# Designing a nanobody against a PadR family regulator

The target, a PadR family transcriptional regulator from Bacteroidota: MGNSENTEKPEGGVERAATAQAQMRKGVLELCILSILSQGDAYPTEIIDKLKDTKLVVVEGTLYPLLTRLKNTGLLGYRWEESTSGPPRKYYKLTEIGAQYLKELQLSWTELVDAVNKTIEKGKNNI

The starting nanobody: QVQLQESGGGLVQPGGSLRLSCAASGSISDYADVGWYRQAPGKQREPVAISTYGDDPDYAEPVKGRFTISRDNAQNKVYLQMNSLKPEDTAVYYCWLRKFGSEDASWGQGTQVTVSS

Predicted starting complex, target first:
Amino acid sequence: MGNSENTEKPEGGVERAATAQAQMRKGVLELCILSILSQGDAYPTEIIDKLKDTKLVVVEGTLYPLLTRLKNTGLLGYRWEESTSGPPRKYYKLTEIGAQYLKELQLSWTELVDAVNKTIEKGKNNI
Amino acid sequence: QVQLQESGGGLVQPGGSLRLSCAASGSISDYADVGWYRQAPGKQREPVAISTYGDDPDYAEPVKGRFTISRDNAQNKVYLQMNSLKPEDTAVYYCWLRKFGSEDASWGQGTQVTVSS
């Protein structure tokens, strides 16, 4: 009996780790984008390049909807800038509300990292 | 890389309307950015309207409220509806498209719009 609805099979150890890593990266992508924009206005290709430098690879199909959502919720603004080689570029920028939100996210991240690291260190004594 | 051809330009009196059409030689579904530029005689090319994937269009200040950009992916066309035309809108109008993540754009050949009594 064919069973396309039963696709929830256990993944192997390597595949499970890769999936979990991708989910953790998505959970912090907003923080990283806001942090990049706190360093200066940028258009999407520049944001992708800066994420690559930190090994947080993201594709345009993921980035563009996220930037639009962050803009629509008031965390980002944008401006158009003339380009010497083609049409103008849409540069995103951090709003005042976005900068305040980023500071709160940075504090929350620090607290989360500390808590996770403490938990991991306690577990090492039992392995 | 698609080829673009504008149409719909012409001579119109002040206060009139024109609808510019930009026909692409192939699918435009993979193009994140679409826009219109214009160039008046003896002046530099300037942006008119820009639309980015999943976002509201942006317009140059002189055309806000009078011009509307739109696209039809099924027909592979981009449009510029121009209402309440003024003599200062006289220019050659160019459409352009830019793919996701690309620095390069495809440009049309241009269509003349002349607003004169």

The target's site spans helices (Pro44 to Glu46, Tyr64, Thr68, Lys71), strands (Tyr78, Trp80, Arg89 to Tyr92) and loops (Tyr43, Ser85 to Pro88). Numbering runs sequentially along each chain and follows no antibody scheme. Nothing here is measured: every structure and every effect on binding is a model's prediction.

## The binding loops and the target's helices

Binder Asp55 rests on target Thr68 and forms salt bridges with Lys71 and Lys90, while binder Trp96 lies against target Pro87. Does D55I/W96A compromise binding relative to the starting design?

Prediction: Yes, it compromises it. The model finds no reliable pose. Losing both a charge partner for the lysines and a ring against the proline is a plausible cause.

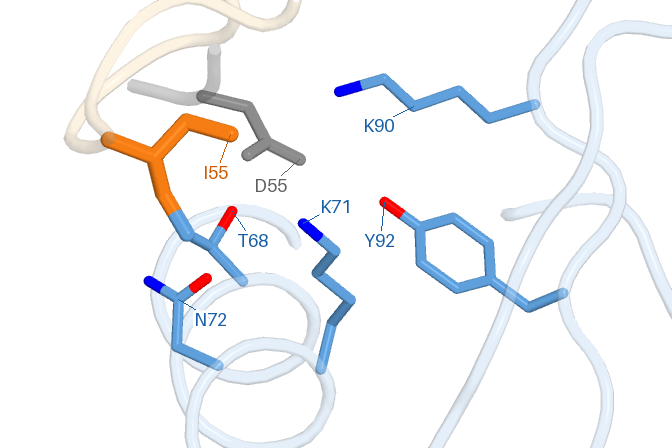
D55I near target Thr68, Lys71 and Lys90, with the old side chain gray, the new one orange and target residues blue. Each close-up shows one of several predicted models, with close polar atoms joined by dashes; the text goes by what most predictions agree on, which may be fewer bonds.

Binder Arg98 hydrogen-bonds to the backbone of target Pro87 and Pro88, and binder Phe100 contacts target Glu60 and Tyr64. Is there any binding benefit from R98W/F100N?

Prediction: None. It's a liability. The variant cannot be placed with confidence. Tryptophan probably cannot reproduce arginine's hydrogen bonds, and asparagine offers less packing surface than phenylalanine.

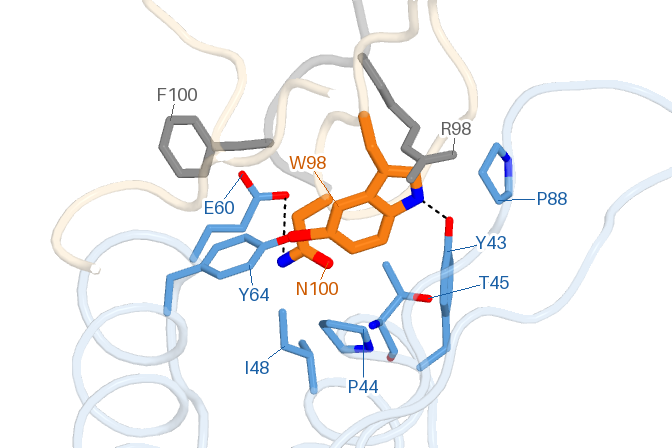
R98W/F100N with target Glu60, Tyr64 and Pro88.

Binder Ala32 touches target Tyr64, and binder Asp55 pairs with target Lys71 and Lys90. What is the binding consequence of A32T/D55W?

Prediction: Improvement. This becomes the best design so far. Thr32 keeps alanine's contact, while Trp55 packs against target Thr68, Lys71, Tyr78 and Tyr92. Binder Thr52 also gains a hydrogen bond to target Lys90. A broad ring among tyrosines may outweigh the lost salt bridges, though neither mutation is tested alone.

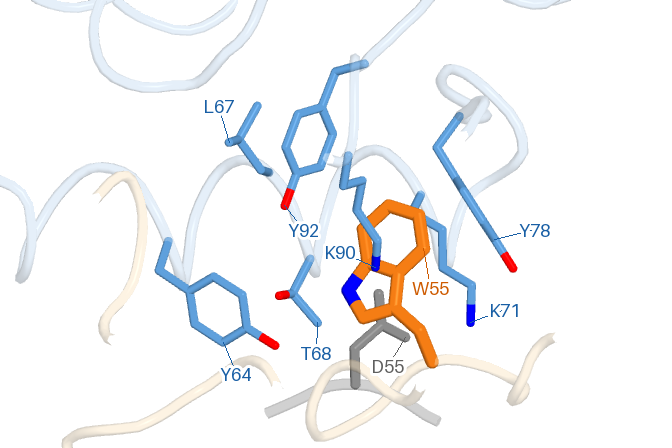
D55W among target Thr68, Lys71, Tyr78 and Tyr92.

Binder Asp58 hydrogen-bonds to target Tyr78 and Trp80, and binder Phe100 now sits among target Pro44, Glu60, Leu63, Tyr64 and Leu67. Is this binder improved by D58W/F100Y?

Prediction: It appears not; binding worsens greatly. No dependable pose emerges. Lost hydrogen bonds at position 58 or a hydroxyl in largely nonpolar surroundings could be responsible.

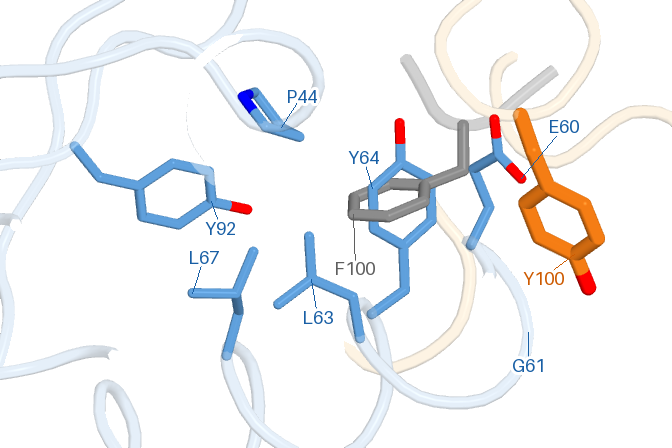
F100Y among target Pro44, Leu63, Tyr64 and Leu67.

Binder Thr32 touches target Tyr64, to which binder Tyr53 makes a backbone hydrogen bond. Does T32M/Y53L favour binding or disfavour it?

Prediction: Disfavours it. Met32 and Leu53 preserve both interactions, so the contacts do not explain the decline.

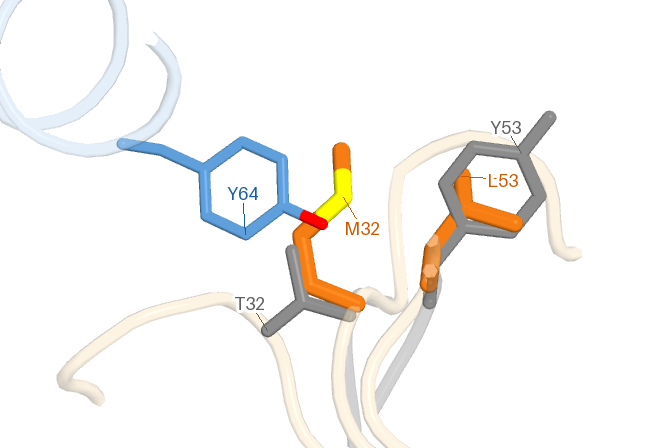
T32M/Y53L beside target Tyr64.

Binder Gly101, in CDR3, only grazes target Tyr43, Pro44 and Thr45. Does G101R compromise binding relative to the best design so far?

Prediction: Yes, severely. The model cannot settle on a pose. Arginine may be too bulky here, or the loop may need glycine's flexibility.

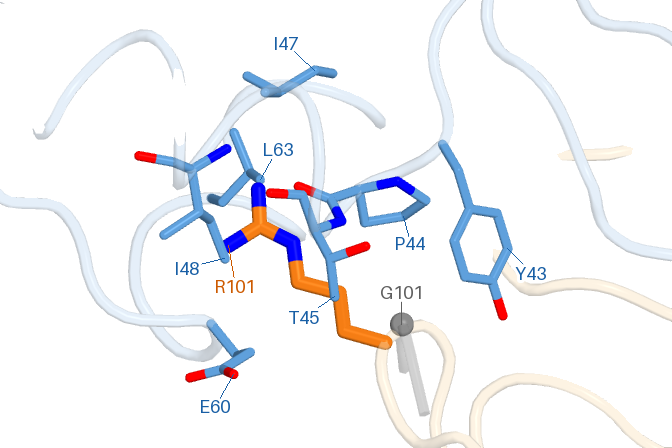
G101R overlaid on the earlier pose, near target Tyr43, Pro44 and Thr45.

## The target's strand edge and adjoining loop

Binder Thr52, in CDR2, contacts target Tyr64 and hydrogen-bonds to Lys90. Is there any binding benefit from T52Q?

Prediction: No benefit, no harm. The pose shifts, and Gln52 lies along target Arg89 and Lys90, bonding to the latter's backbone. Losses elsewhere, including packing on target Pro88, may cancel the gains. The variant is set aside.

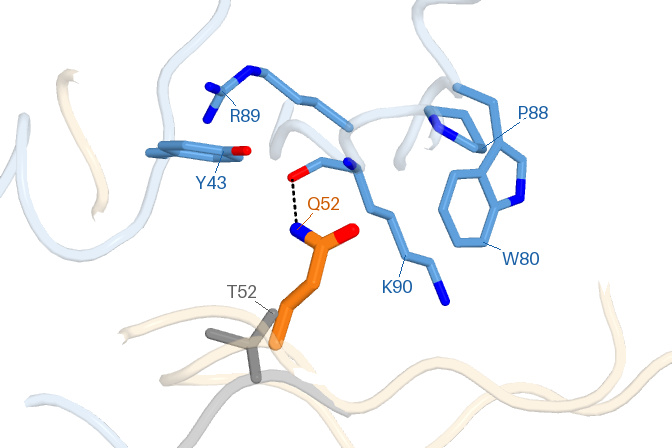
T52Q near target Arg89 and Lys90, with the old binder overlaid on the new pose.

Binder Thr52 therefore still meets target Tyr64 and Lys90, while binder Ser102 makes a backbone hydrogen bond to target Tyr43. What is the binding consequence of T52Q/S102D?

Prediction: Improvement. Both mutations are carried forward. In a shifted pose, Gln52 bonds to the backbone of target Lys90, Asp102 makes a backbone hydrogen bond to target Arg89, and binder Asp33 gains a hydrogen bond to target Tyr43. Since T52Q alone is neutral, S102D makes the difference in this pairing, perhaps because its negative charge suits the basic strand.

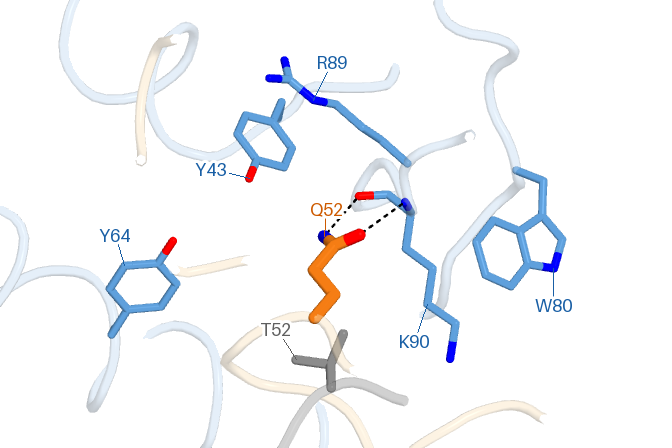
T52Q with target Tyr64, Arg89 and Lys90.

Binder Asp104, in CDR3, hydrogen-bonds to target Ser85. Is this binder improved by D104Y?

Prediction: It appears so, and the mutation is kept. Tyr104 packs against that serine, and binder Asp33 gains a salt bridge to target Arg89. The benefit may come from the ring covering the loop or from such adjustments elsewhere.

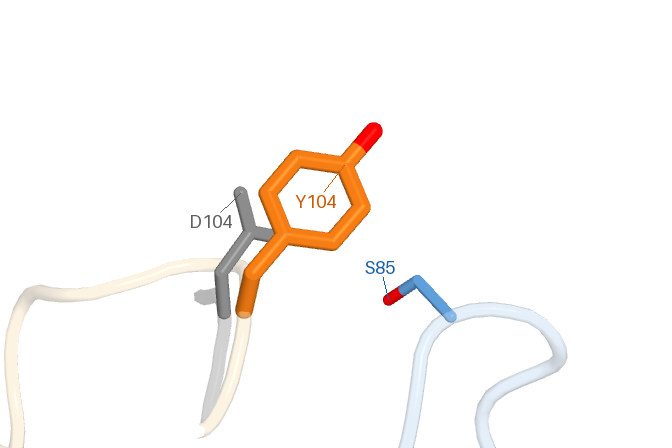
D104Y beside target Ser85, with the old binder overlaid on the new pose.

## The target's aromatic residues and Lys90

Binder Asp58 now rests on target Trp80 and forms a salt bridge with Lys90. Binder Phe100 contacts target Tyr43 and Glu46, with a backbone hydrogen bond to Arg89. In this setting, does D58W/F100Y favour binding or disfavour it?

Prediction: Strongly disfavours it. Again there is no trustworthy pose. The lost salt bridge is a suspect, but this pair cannot separate the two mutations.

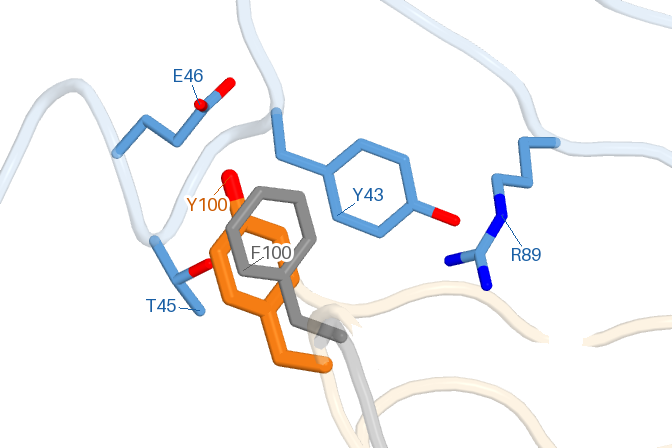
F100Y overlaid on the earlier pose, near target Tyr43, Glu46 and Arg89.

Binder Tyr53 leans on target Tyr64. Binder Trp55 nestles among target Pro44, Lys71, Tyr78, Lys90, Tyr91 and Tyr92, and bonds to the Lys90 backbone. Does Y53N/W55D compromise binding?

Prediction: Yes, severely. The pose shifts, with Asn53 hydrogen-bonding to target Tyr64, and Asp55 bonding to target Thr68 and pairing with Lys90. These polar contacts apparently cannot replace the aromatic packing.

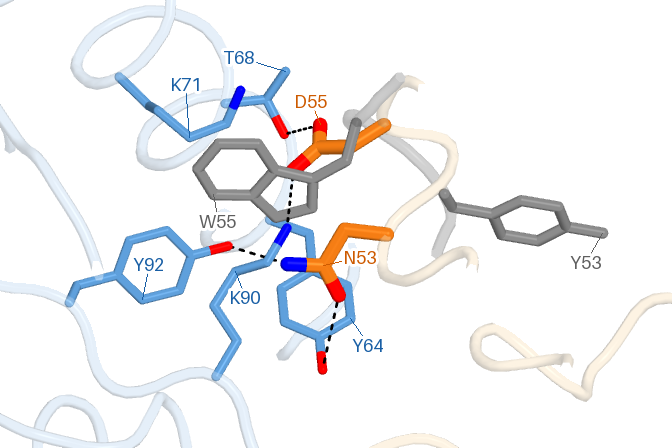
Y53N/W55D near target Tyr64, Thr68 and Lys90, with the old binder overlaid on the new pose.

Binder Phe100 lies against target Tyr43 and Glu46. Is there any binding benefit from F100Y alone?

Prediction: No benefit, no harm. Tyr100 keeps those contacts and adds a hydrogen bond to target Glu46, but binder Asp33 loses its salt bridge to target Arg89. The two changes may offset each other, and Phe100 stays.

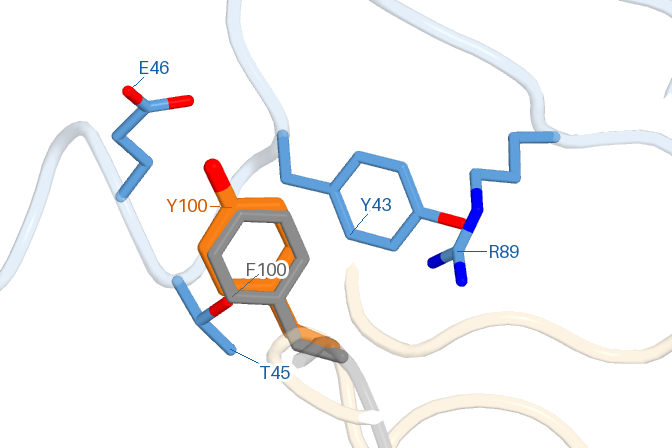
F100Y with target Tyr43, Glu46 and Arg89.

Binder Thr32 now only brushes target Tyr43 and Thr45, while binder Asp58 engages target Trp80 and Lys90. What is the binding consequence of T32D/D58R?

Prediction: Decline. It is a steep one, with no reliable pose. Arg58 would plausibly repel target Lys90, although Asp32 may contribute too.

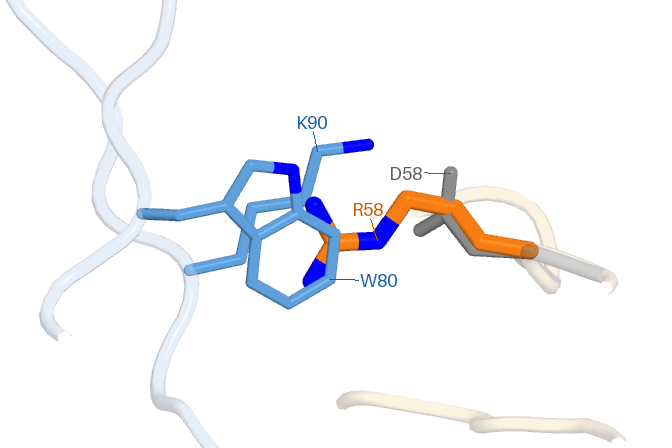
D58R overlaid on the earlier pose, beside target Trp80 and Lys90.

Binder Gly54 makes a backbone hydrogen bond to target Tyr92, and binder Asp58 pairs with target Lys90. Is this binder improved by G54S/D58F?

Prediction: It appears not; binding worsens sharply. The variant's placement is uncertain. Phenylalanine cannot form the salt bridge, and serine may strain the CDR2 turn.

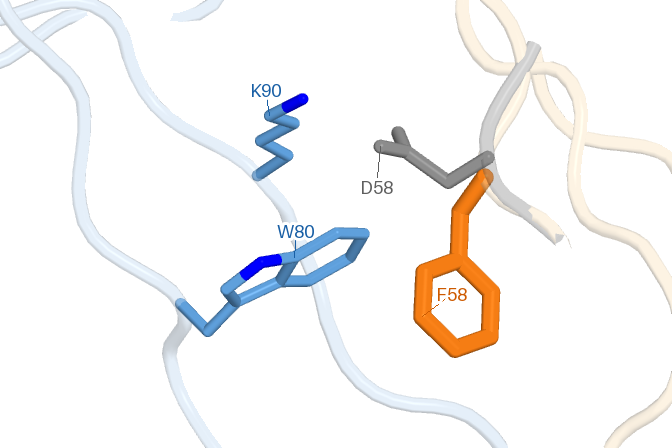
D58F overlaid on the earlier pose, beside target Trp80 and Lys90.

Binder Asp58 sits against target Trp80 and Lys90. Does D58W on its own favour binding or disfavour it?

Prediction: Strongly disfavours it. No convincing pose is found, probably because of lost charge, added bulk or both. With F100Y neutral in this design, D58W is enough to account for that pair's decline here.

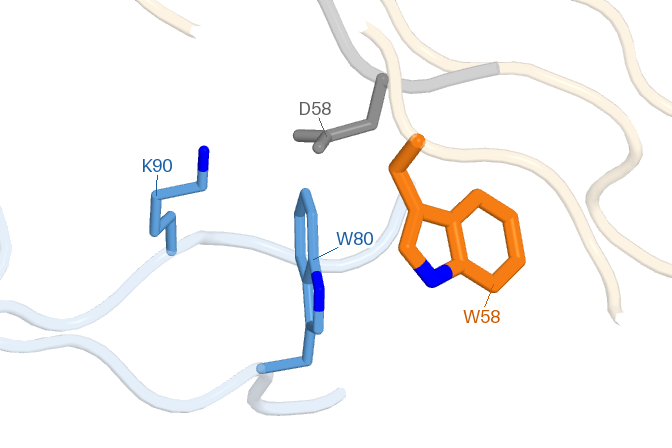
D58W beside target Trp80 and Lys90.

Binder Glu103 makes a backbone hydrogen bond to target Ser85, and binder Asp58 holds its salt bridge to target Lys90. Does D58G/E103Q compromise binding?

Prediction: Yes, greatly, and the pose is unresolved. Glycine adds no bulk, which suggests that the aspartate itself matters, though E103Q also removes a negative charge.

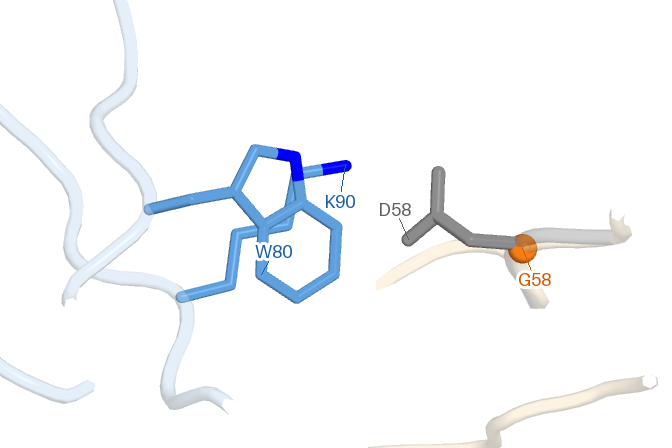
D58G overlaid on the earlier pose, beside target Trp80 and Lys90.

## The whole interface

The best design overall carries A32T/T52Q/D55W/S102D/D104Y. It is predicted to bind far better than the starting design, with moderate confidence in the modelled interface.

Its sequence: QVQLQESGGGLVQPGGSLRLSCAASGSISDYTDVGWYRQAPGKQREPVAISQYGWDPDYAEPVKGRFTISRDNAQNKVYLQMNSLKPEDTAVYYCWLRKFGDEYASWGQGTQVTVSS

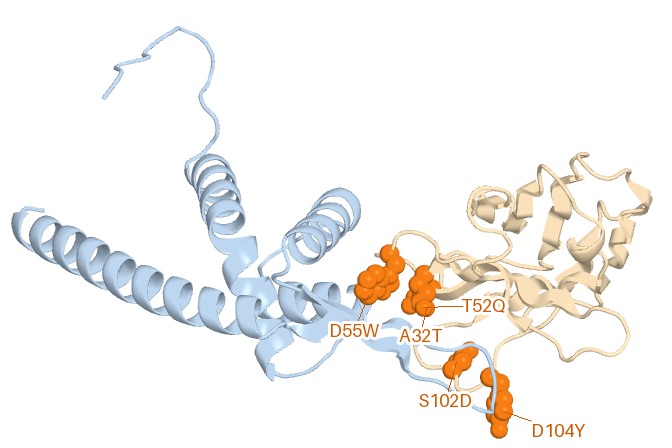
The final complex, with the target pale blue, the binder pale orange and side chains that differ from the start as orange spheres.

The predictions favour a CDR2 that combines aromatic packing with a well-placed acid. That means tryptophan at binder position 55, among target Lys71, Tyr78 and Tyr92, and aspartate at binder position 58, beside target Trp80 and Lys90. They also favour binder Gln52 together with Asp102 along the target's Arg89 and Lys90, and binder Tyr104 against target Ser85.

Binder position 100 accepts phenylalanine or tyrosine. Binder Trp96 and Arg98, which hold the target's proline loop, seem worth keeping, although each is changed only alongside another mutation. The predictions argue against replacing binder Asp58, putting arginine in place of Gly101, or trading the rings at binder positions 53 and 55 for small polar side chains.